Student: The target is a cupin domain protein from Neisseriaceae: MKNIKIQLFAILISLSAAAAPAAETAQGTGKVFEGENYTVIRETLPKGKEIPRHNHPGHTLLVTQTKGRSVFLFDGGKRQELRPGSVLKADGSEYVAIKITADSEFVIVLVKDGAR

The starting nanobody, numbered sequentially along its chain, is: EVQLVESGGGVVQPGRSLRLSCAASGFTISRYGMHWVRQAPGKGLEWIGNINILGSTNYNPSLKSLVTISRDDSTNTLYLQMNSLRAEDTAIYYCARPYLGLGFGYPNVEYAEYWGKGTLVTVSS

Structure prediction before any mutation:
Amino acid sequence: MKNIKIQLFAILISLSAAAAPAAETAQGTGKVFEGENYTVIRETLPKGKEIPRHNHPGHTLLVTQTKGRSVFLFDGGKRQELRPGSVLKADGSEYVAIKITADSEFVIVLVKDGAR
Amino acid sequence: EVQLVESGGGVVQPGRSLRLSCAASGFTISRYGMHWVRQAPGKGLEWIGNINILGSTNYNPSLKSLVTISRDDSTNTLYLQMNSLRAEDTAIYYCARPYLGLGFGYPNVEYAEYWGKGTLVTVSS
């Protein structure tokens, strides 16, 4: 009797779980949101840390610096210095390295190319 | 406190398969990129591959046909499957968490923030 009701309840919960919440917030670091065509990352990095040369194929990179100071280094000697309030947009196919010049916090969004 | 603990190493015959585990604590493994790295006797560190923060895997081209990286989010554990093992695969195997886990094609293990203690794999006949 209870096992049959548990199965029916699980089915109803599964149907309810298909609905997305209206708004969400997140705390902490790492990947905080992931949707079909986007990923949101929060990161904190202390002064002196370096992120080695890498890229994000198939994505557009959006970076908001919320604290500190950093330098984004692209191929061909191109540099972008970020301060609190800076927003960087980059083609994810380009290689980038990052130097942290003051204790920094970022919100990073990766958007799949072709998404609307 | 972030900790990474590798296990599953040991002595194995050539041609066999072996699965290594990396138990993570102090963070949620799926929220970061994770790497496998090895060091053969008398050699430097060699990057094996990763599973990046987007869930995609990338491999050292020289090892791509022999290895598979996966993770189990419910146990917070990273895995390395190795097939067709050779004597040259004898090494200490490490898992590592890089800074900012966005490293598509991130081959430089010198930038990893946290390292496990390693597990020894010996391939001998």

Tutor: All structures and binding outcomes here are computed predictions, not measurements.

Student: What do Arg31Gln and Phe104Ser do to the binder in the first round?

Tutor: They are predicted to weaken binding. In CDR1, Arg31 hydrogen-bonds to the target backbone at Thr29 and Lys31, while Phe104 in CDR3 rests against target His56 and Pro57. The variant has no reliable placement, and neither substitution can be singled out. The starting design remains the parent.

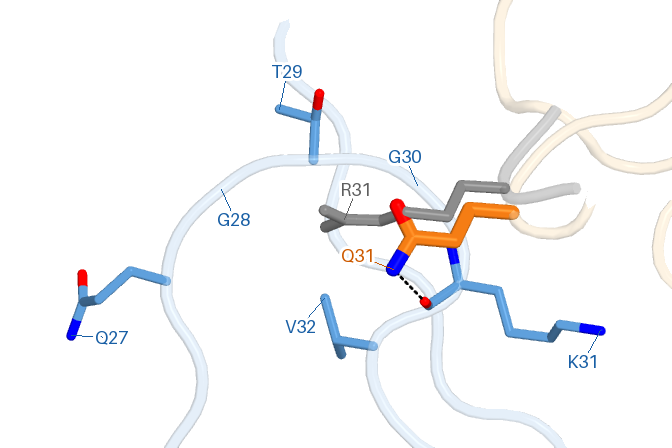
Arg31Gln beside target Gln27 to Val32, with the old side chain gray, the new one orange and target residues blue. These views use one predicted model apiece and draw its polar contacts as dashes; the text goes by what most predictions agree on, which may be fewer bonds.

Student: What about Leu100Ala with Phe104Gly, both in CDR3?

Tutor: This is a better predicted binder and becomes the parent. Leu100's packing against target Glu43 and Ile51 gives way to a hydrogen bond from the Ala100 backbone to Glu43. Gly104 makes no lasting contact, and binder Tyr111 gains one with target Lys49. Smaller side chains may let the loop's backbone settle closer.

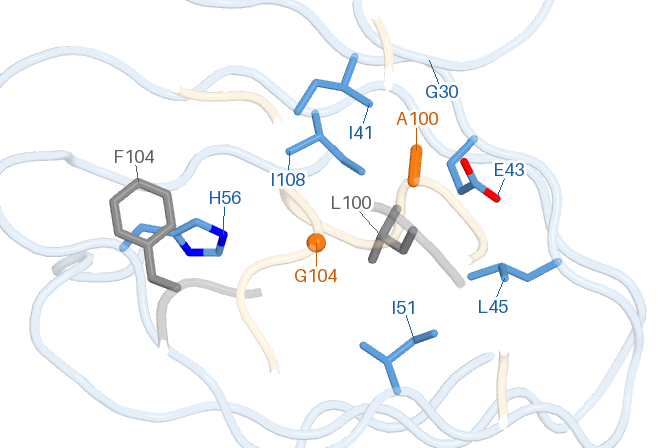
Leu100Ala and Phe104Gly with target Glu43, Ile51 and His56.

Student: And Ala100Gln with Gly103Met?

Tutor: By the model, that variant is much less likely to bind, and its position is uncertain. In the parent, Ala100 bonds to target Glu43 and Gly103 grazes target His56. Longer side chains might obstruct that approach, so the parent stays.

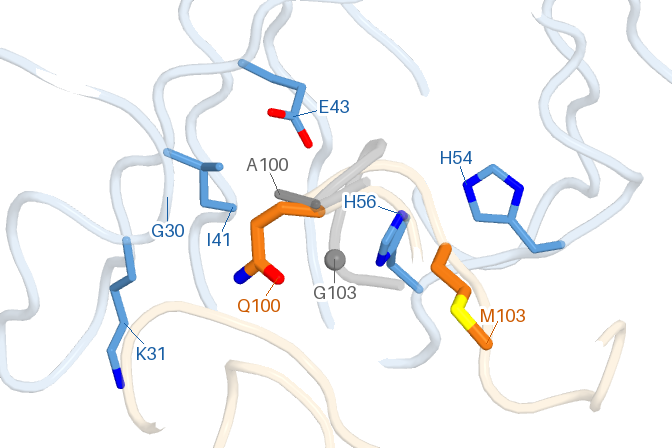
Ala100Gln and Gly103Met with target Glu43, His54 and His56.

Student: How do Ile53Val and Leu102Ile fare?

Tutor: Predicted binding is about the same, and neither is kept. In CDR2, Val53 preserves isoleucine's contacts with target Lys31 and Ile41. Ile102 still meets target Ile108, but trades packing on His54 and a backbone hydrogen bond to His56 for packing on Ile41 and His56. These similar hydrophobic residues seem to do comparable jobs.

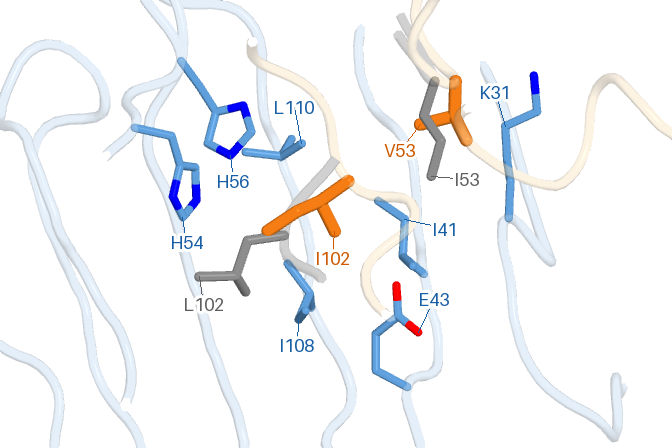
Leu102Ile and Ile53Val with target Lys31, Ile41, His56 and Ile108.

Student: What happens with Leu102His and Ala112Leu?

Tutor: They are predicted to strengthen binding greatly, giving a new parent. Like leucine, His102 lies against target His54 and Ile108, but it also packs against Ile41, Glu43 and His56. It hydrogen-bonds to both target histidines and, through its backbone, to Glu43. A ring that can both pack and hydrogen-bond plausibly suits this partly polar site. Elsewhere, binder Tyr99 gains a bond to the target's Glu50 backbone, while CDR1 loses some hydrogen bonds. Leu112 has no persistent contact, though it could contribute indirectly.

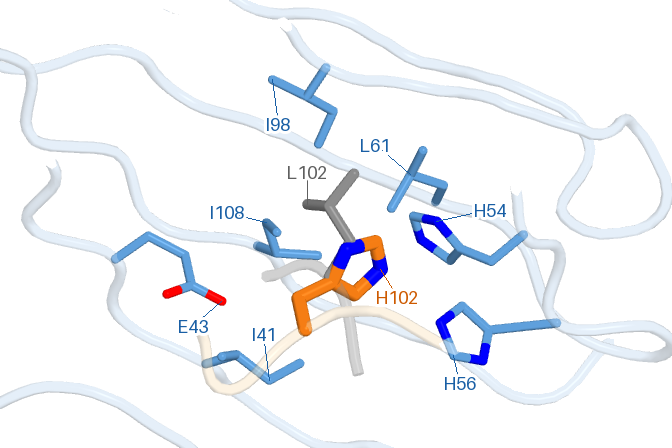
Leu102His among target Ile41, Glu43, His54, His56 and Ile108.

Student: What does a round with Gly104Arg and Tyr106Phe give?

Tutor: A far poorer predicted binder, so both are dropped. The parent's Gly104 only brushes target His54, as Tyr106 does target Pro52. Arginine adds bulk and charge, and phenylalanine removes a hydroxyl. Either might disturb CDR3, but there is no trustworthy complex to show how.

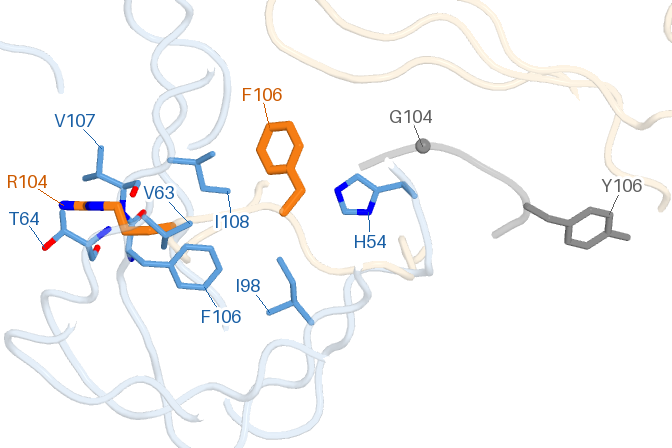
Gly104Arg and Tyr106Phe overlaid on the parent's pose, with target His54, Val63 and Ile108.

Student: And His102Arg with Gly103Tyr?

Tutor: These are expected to hurt badly, and the parent stands. The model cannot place the variant with confidence. Arginine may fit poorly where His102 bonds to target His54 and His56, and tyrosine may crowd the spot where Gly103 skims those residues and Ile51.

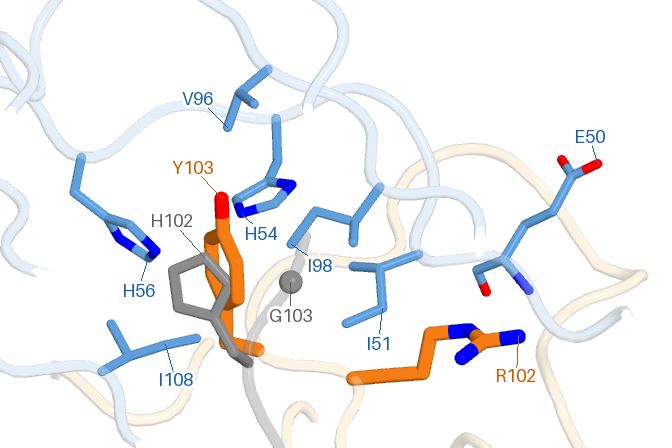
His102Arg and Gly103Tyr overlaid on the parent's pose, with target Ile51, His54 and His56.

Student: What about Ile29Phe and His102Gly?

Tutor: The pair is expected to help, and both carry forward. Gly102 gives up all of histidine's side-chain contacts but keeps the backbone hydrogen bond to target Glu43. Position 29 in CDR1 has no stable contact before or after. However, binder Arg31 regains packing against target Gly30, and framework Arg71 no longer sits near the like-charged target Lys31. A subtle repositioning may outweigh the lost contacts, though either substitution could be responsible.

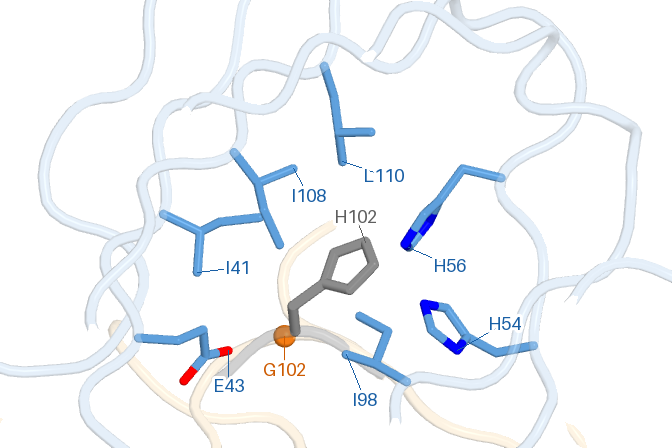
His102Gly with target Glu43, His54 and His56.

Student: How do Gly101Leu and Glu110Gly compare with that parent?

Tutor: They are predicted to weaken binding sharply and are discarded. Gly101 also hydrogen-bonds through its backbone to target Glu43, whereas binder Glu110 has no regular target partner. No convincing complex emerges. Glycine permits backbone shapes that leucine disfavors, so the loop may lose its fit.

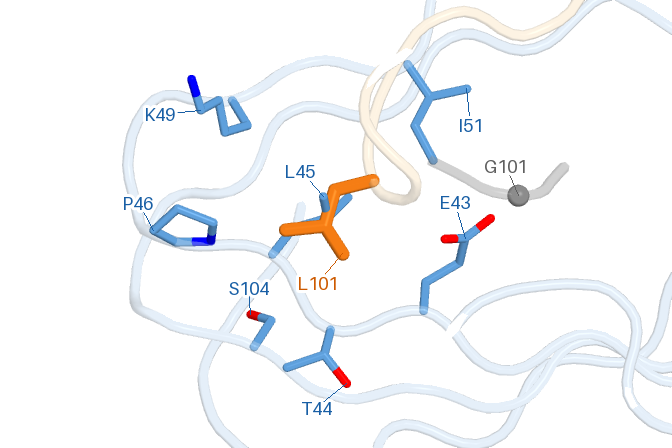
Gly101Leu overlaid on the parent's pose, with target Glu43, Leu45 and Ile51.

Student: And Pro98Asp with Gly102His?

Tutor: The model finds this much less likely to bind, so the parent is unchanged. Gly102 bonds to target Glu43, Pro98 makes no sustained contact, and the variant's contacts are uncertain. Histidine is accommodated at 102 in an earlier parent, which casts suspicion on Asp98, perhaps through loss of proline's rigidity. This round does not isolate it, though.

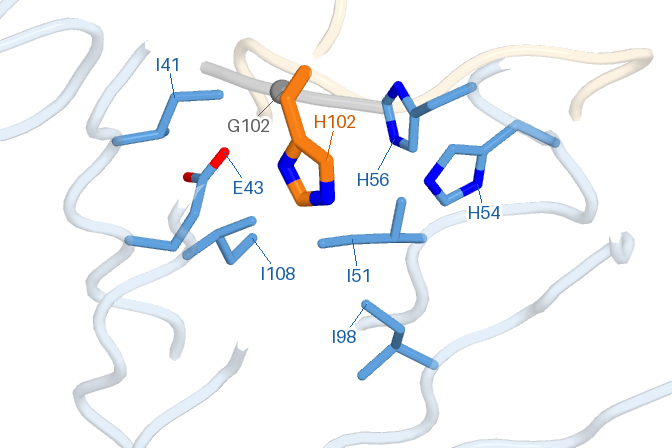
Gly102His with target Glu43, His54 and His56.

Student: What comes of Ser56Ile with Gly101Leu?

Tutor: It is a much poorer predicted binder, with no dependable placement, and is set aside. Ser56 in CDR2 has no consistent target contact to lose. Both variants carrying Leu101 fare badly, suggesting that glycine matters beside target Glu43, although each includes another substitution.

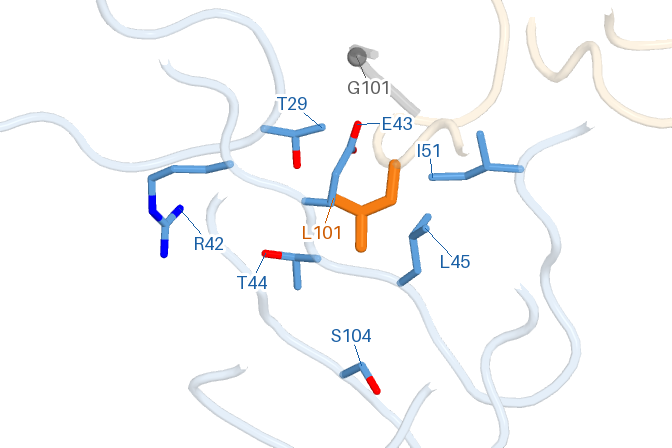
Gly101Leu overlaid on the parent's pose, with target Arg42, Glu43 and Thr44.

Student: What about Tyr32Arg and Gly105Asp?

Tutor: They are expected to hurt greatly and are not kept. Tyr32 leans on target Thr29, and Gly105 lightly meets target Arg53 and His54. Aspartate near arginine might look attractive, but no reliable structure supports that pairing. Losing aromatic packing or loop flexibility could be the cost.

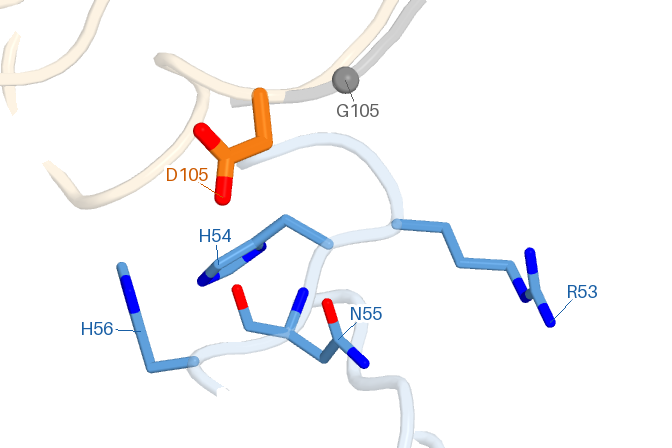
Gly105Asp overlaid on the parent's pose, with target Arg53 to His56.

Student: And Ser30Thr with Tyr111Asn?

Tutor: Predicted binding is far weaker, so the parent stays. Ser30 makes only glancing contact with target Lys31, while Tyr111 packs against target Pro52. Aromatic rings pair well with proline, and asparagine probably cannot supply that surface, though the variant's arrangement is unresolved.

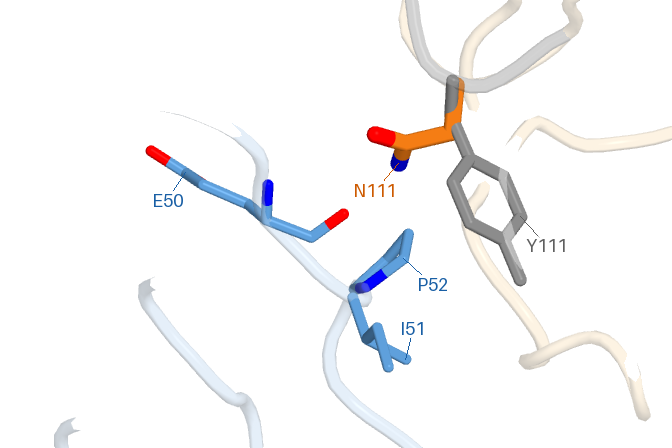
Tyr111Asn overlaid on the parent's pose, with target Glu50, Ile51 and Pro52.

Student: How do Arg31Tyr and Leu54Asn do?

Tutor: By the model, they make binding much less likely, and both are dropped. In this parent, Arg31 hydrogen-bonds to the target backbone at Gln27, Thr29 and Lys31. Leu54 nestles against target Thr39, His56, His59 and Leu110. Tyrosine lacks arginine's array of hydrogen-bond donors, and asparagine lacks leucine's hydrophobic surface. Without a credible complex, both remain possible causes.

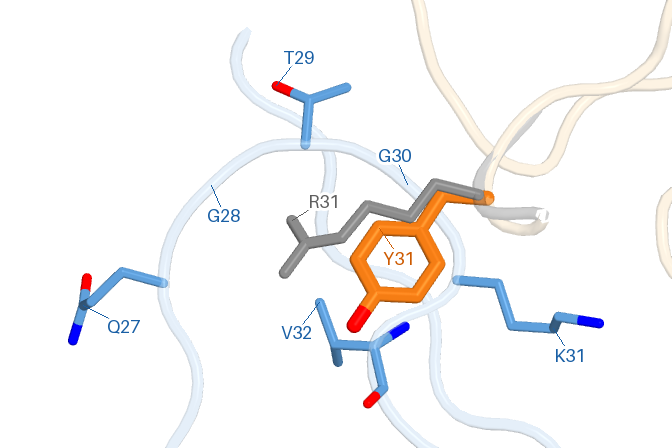
Arg31Tyr overlaid on the parent's pose, with target Gln27 to Val32.

Student: What about Arg31His with Gly102Met?

Tutor: That is a far poorer predicted binder and does not replace the parent. His31 bonds to the target backbone at Thr29 and Lys31, but no longer reaches Gln27. Met102 retains the backbone bond to target Glu43 and adds packing against Ile41, His54, Leu61 and Ile108. These contacts do not readily explain so large a drop.

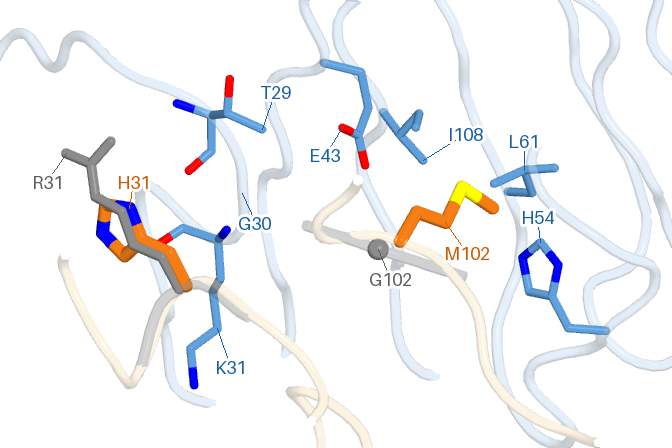
Arg31His and Gly102Met with target Thr29, Lys31, Glu43 and His54.

Student: And Arg31His with Tyr111Phe?

Tutor: The pair is predicted to weaken binding greatly, leaving the parent in place. Phe111 still packs against target Pro52 and adds Ile51. His31 keeps contact with target Gly30 and Lys31 but lacks arginine's bonds to Gln27 and Thr29. Histidine's shorter reach is a plausible cause, though the missing tyrosine hydroxyl may matter too.

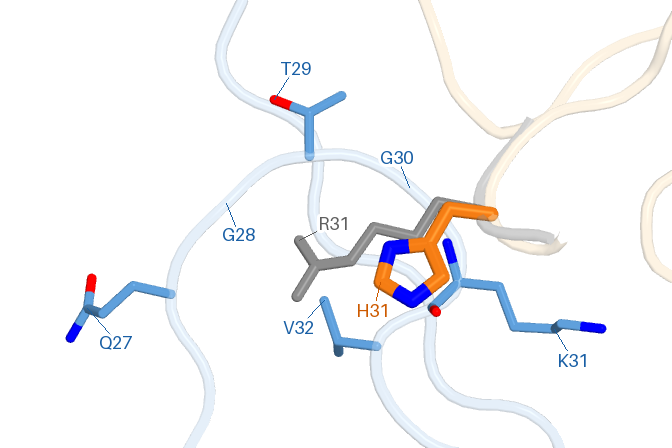
Arg31His with target Gln27 to Val32.

Student: What do Arg31Ser and Tyr99Trp give?

Tutor: They are expected to hurt severely, and neither is retained. No clear binding arrangement appears. Serine is probably too short to replace Arg31's side-chain bonds. Tryptophan may not fit where Tyr99 lies against target Leu45 and Lys49 and bonds to the Glu50 backbone.

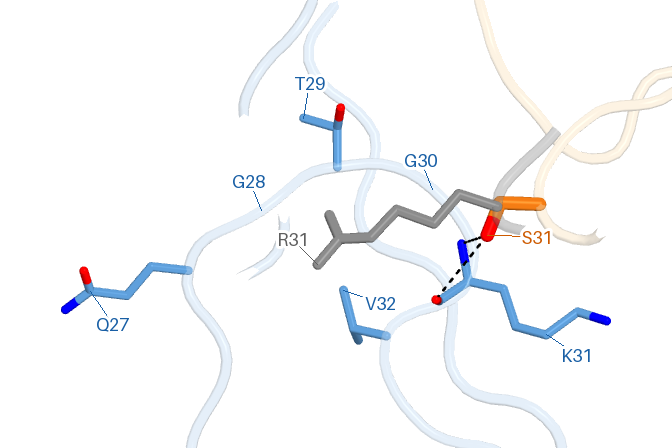
Arg31Ser with target Gln27 to Val32.

Student: And Arg31Glu with Gly103Asn?

Tutor: This variant is far less likely to bind, by the model, and cannot be placed reliably, so the parent stays. Glutamate cannot donate hydrogen bonds to target backbone carbonyls as arginine can. Asparagine may also crowd the loop where Gly103 passes target Ile51 and His54.

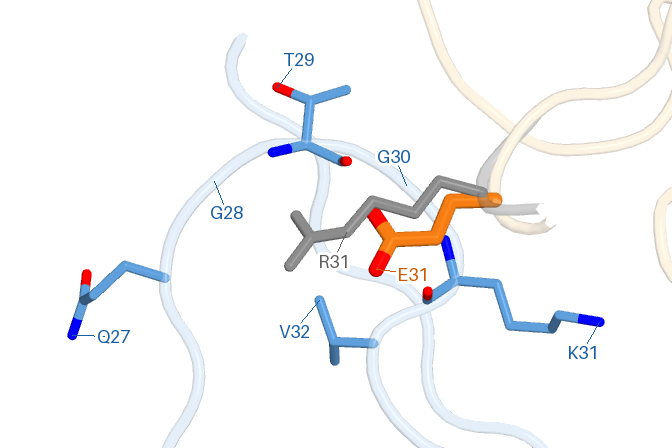
Arg31Glu overlaid on the parent's pose, with target Gln27 to Val32.

Student: Which design is best overall?

Tutor: The parent from the eighth round, carrying Ile29Phe, Leu100Ala, Leu102Gly, Phe104Gly and Ala112Leu. It is a far better predicted binder than the start, with a confidently modelled interface: EVQLVESGGGVVQPGRSLRLSCAASGFTFSRYGMHWVRQAPGKGLEWIGNINILGSTNYNPSLKSLVTISRDDSTNTLYLQMNSLRAEDTAIYYCARPYAGGGGGYPNVEYLEYWGKGTLVTVSS

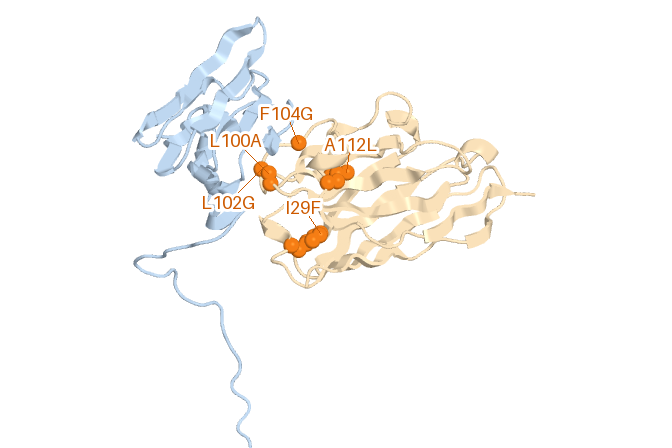
The final complex, with the target pale blue, the binder pale orange and side chains that differ from the start as orange spheres.

Student: So what does this target want from a binder?

Tutor: The predictions favor small residues in the middle of CDR3. Ala100 packs against target Ile51, while Gly101 and Gly102 offer their backbones to target Glu43. Aromatic residues flank them, with Tyr99 at target Leu45, Lys49 and Glu50, and Tyr111 on target Pro52.

In CDR1, they favor a long hydrogen-bond donor, Arg31, along the target backbone from Gln27 to Lys31, with binder Tyr32 against target Thr29. In CDR2, they favor hydrophobic side chains: isoleucine or perhaps valine at 53 against target Lys31 and Ile41, and Leu54 against target Thr39, His56, His59 and Leu110.

Because substitutions come in pairs, advice on any single position is an inference. Position 102, for instance, accommodates larger residues in some settings, yet extra contacts there do not guarantee better predicted binding. On balance, the predictions argue against replacing Arg31, altering the contacting tyrosines, making Leu54 polar, or adding bulk or charge at binder positions 98, 100, 101 and 103 to 105.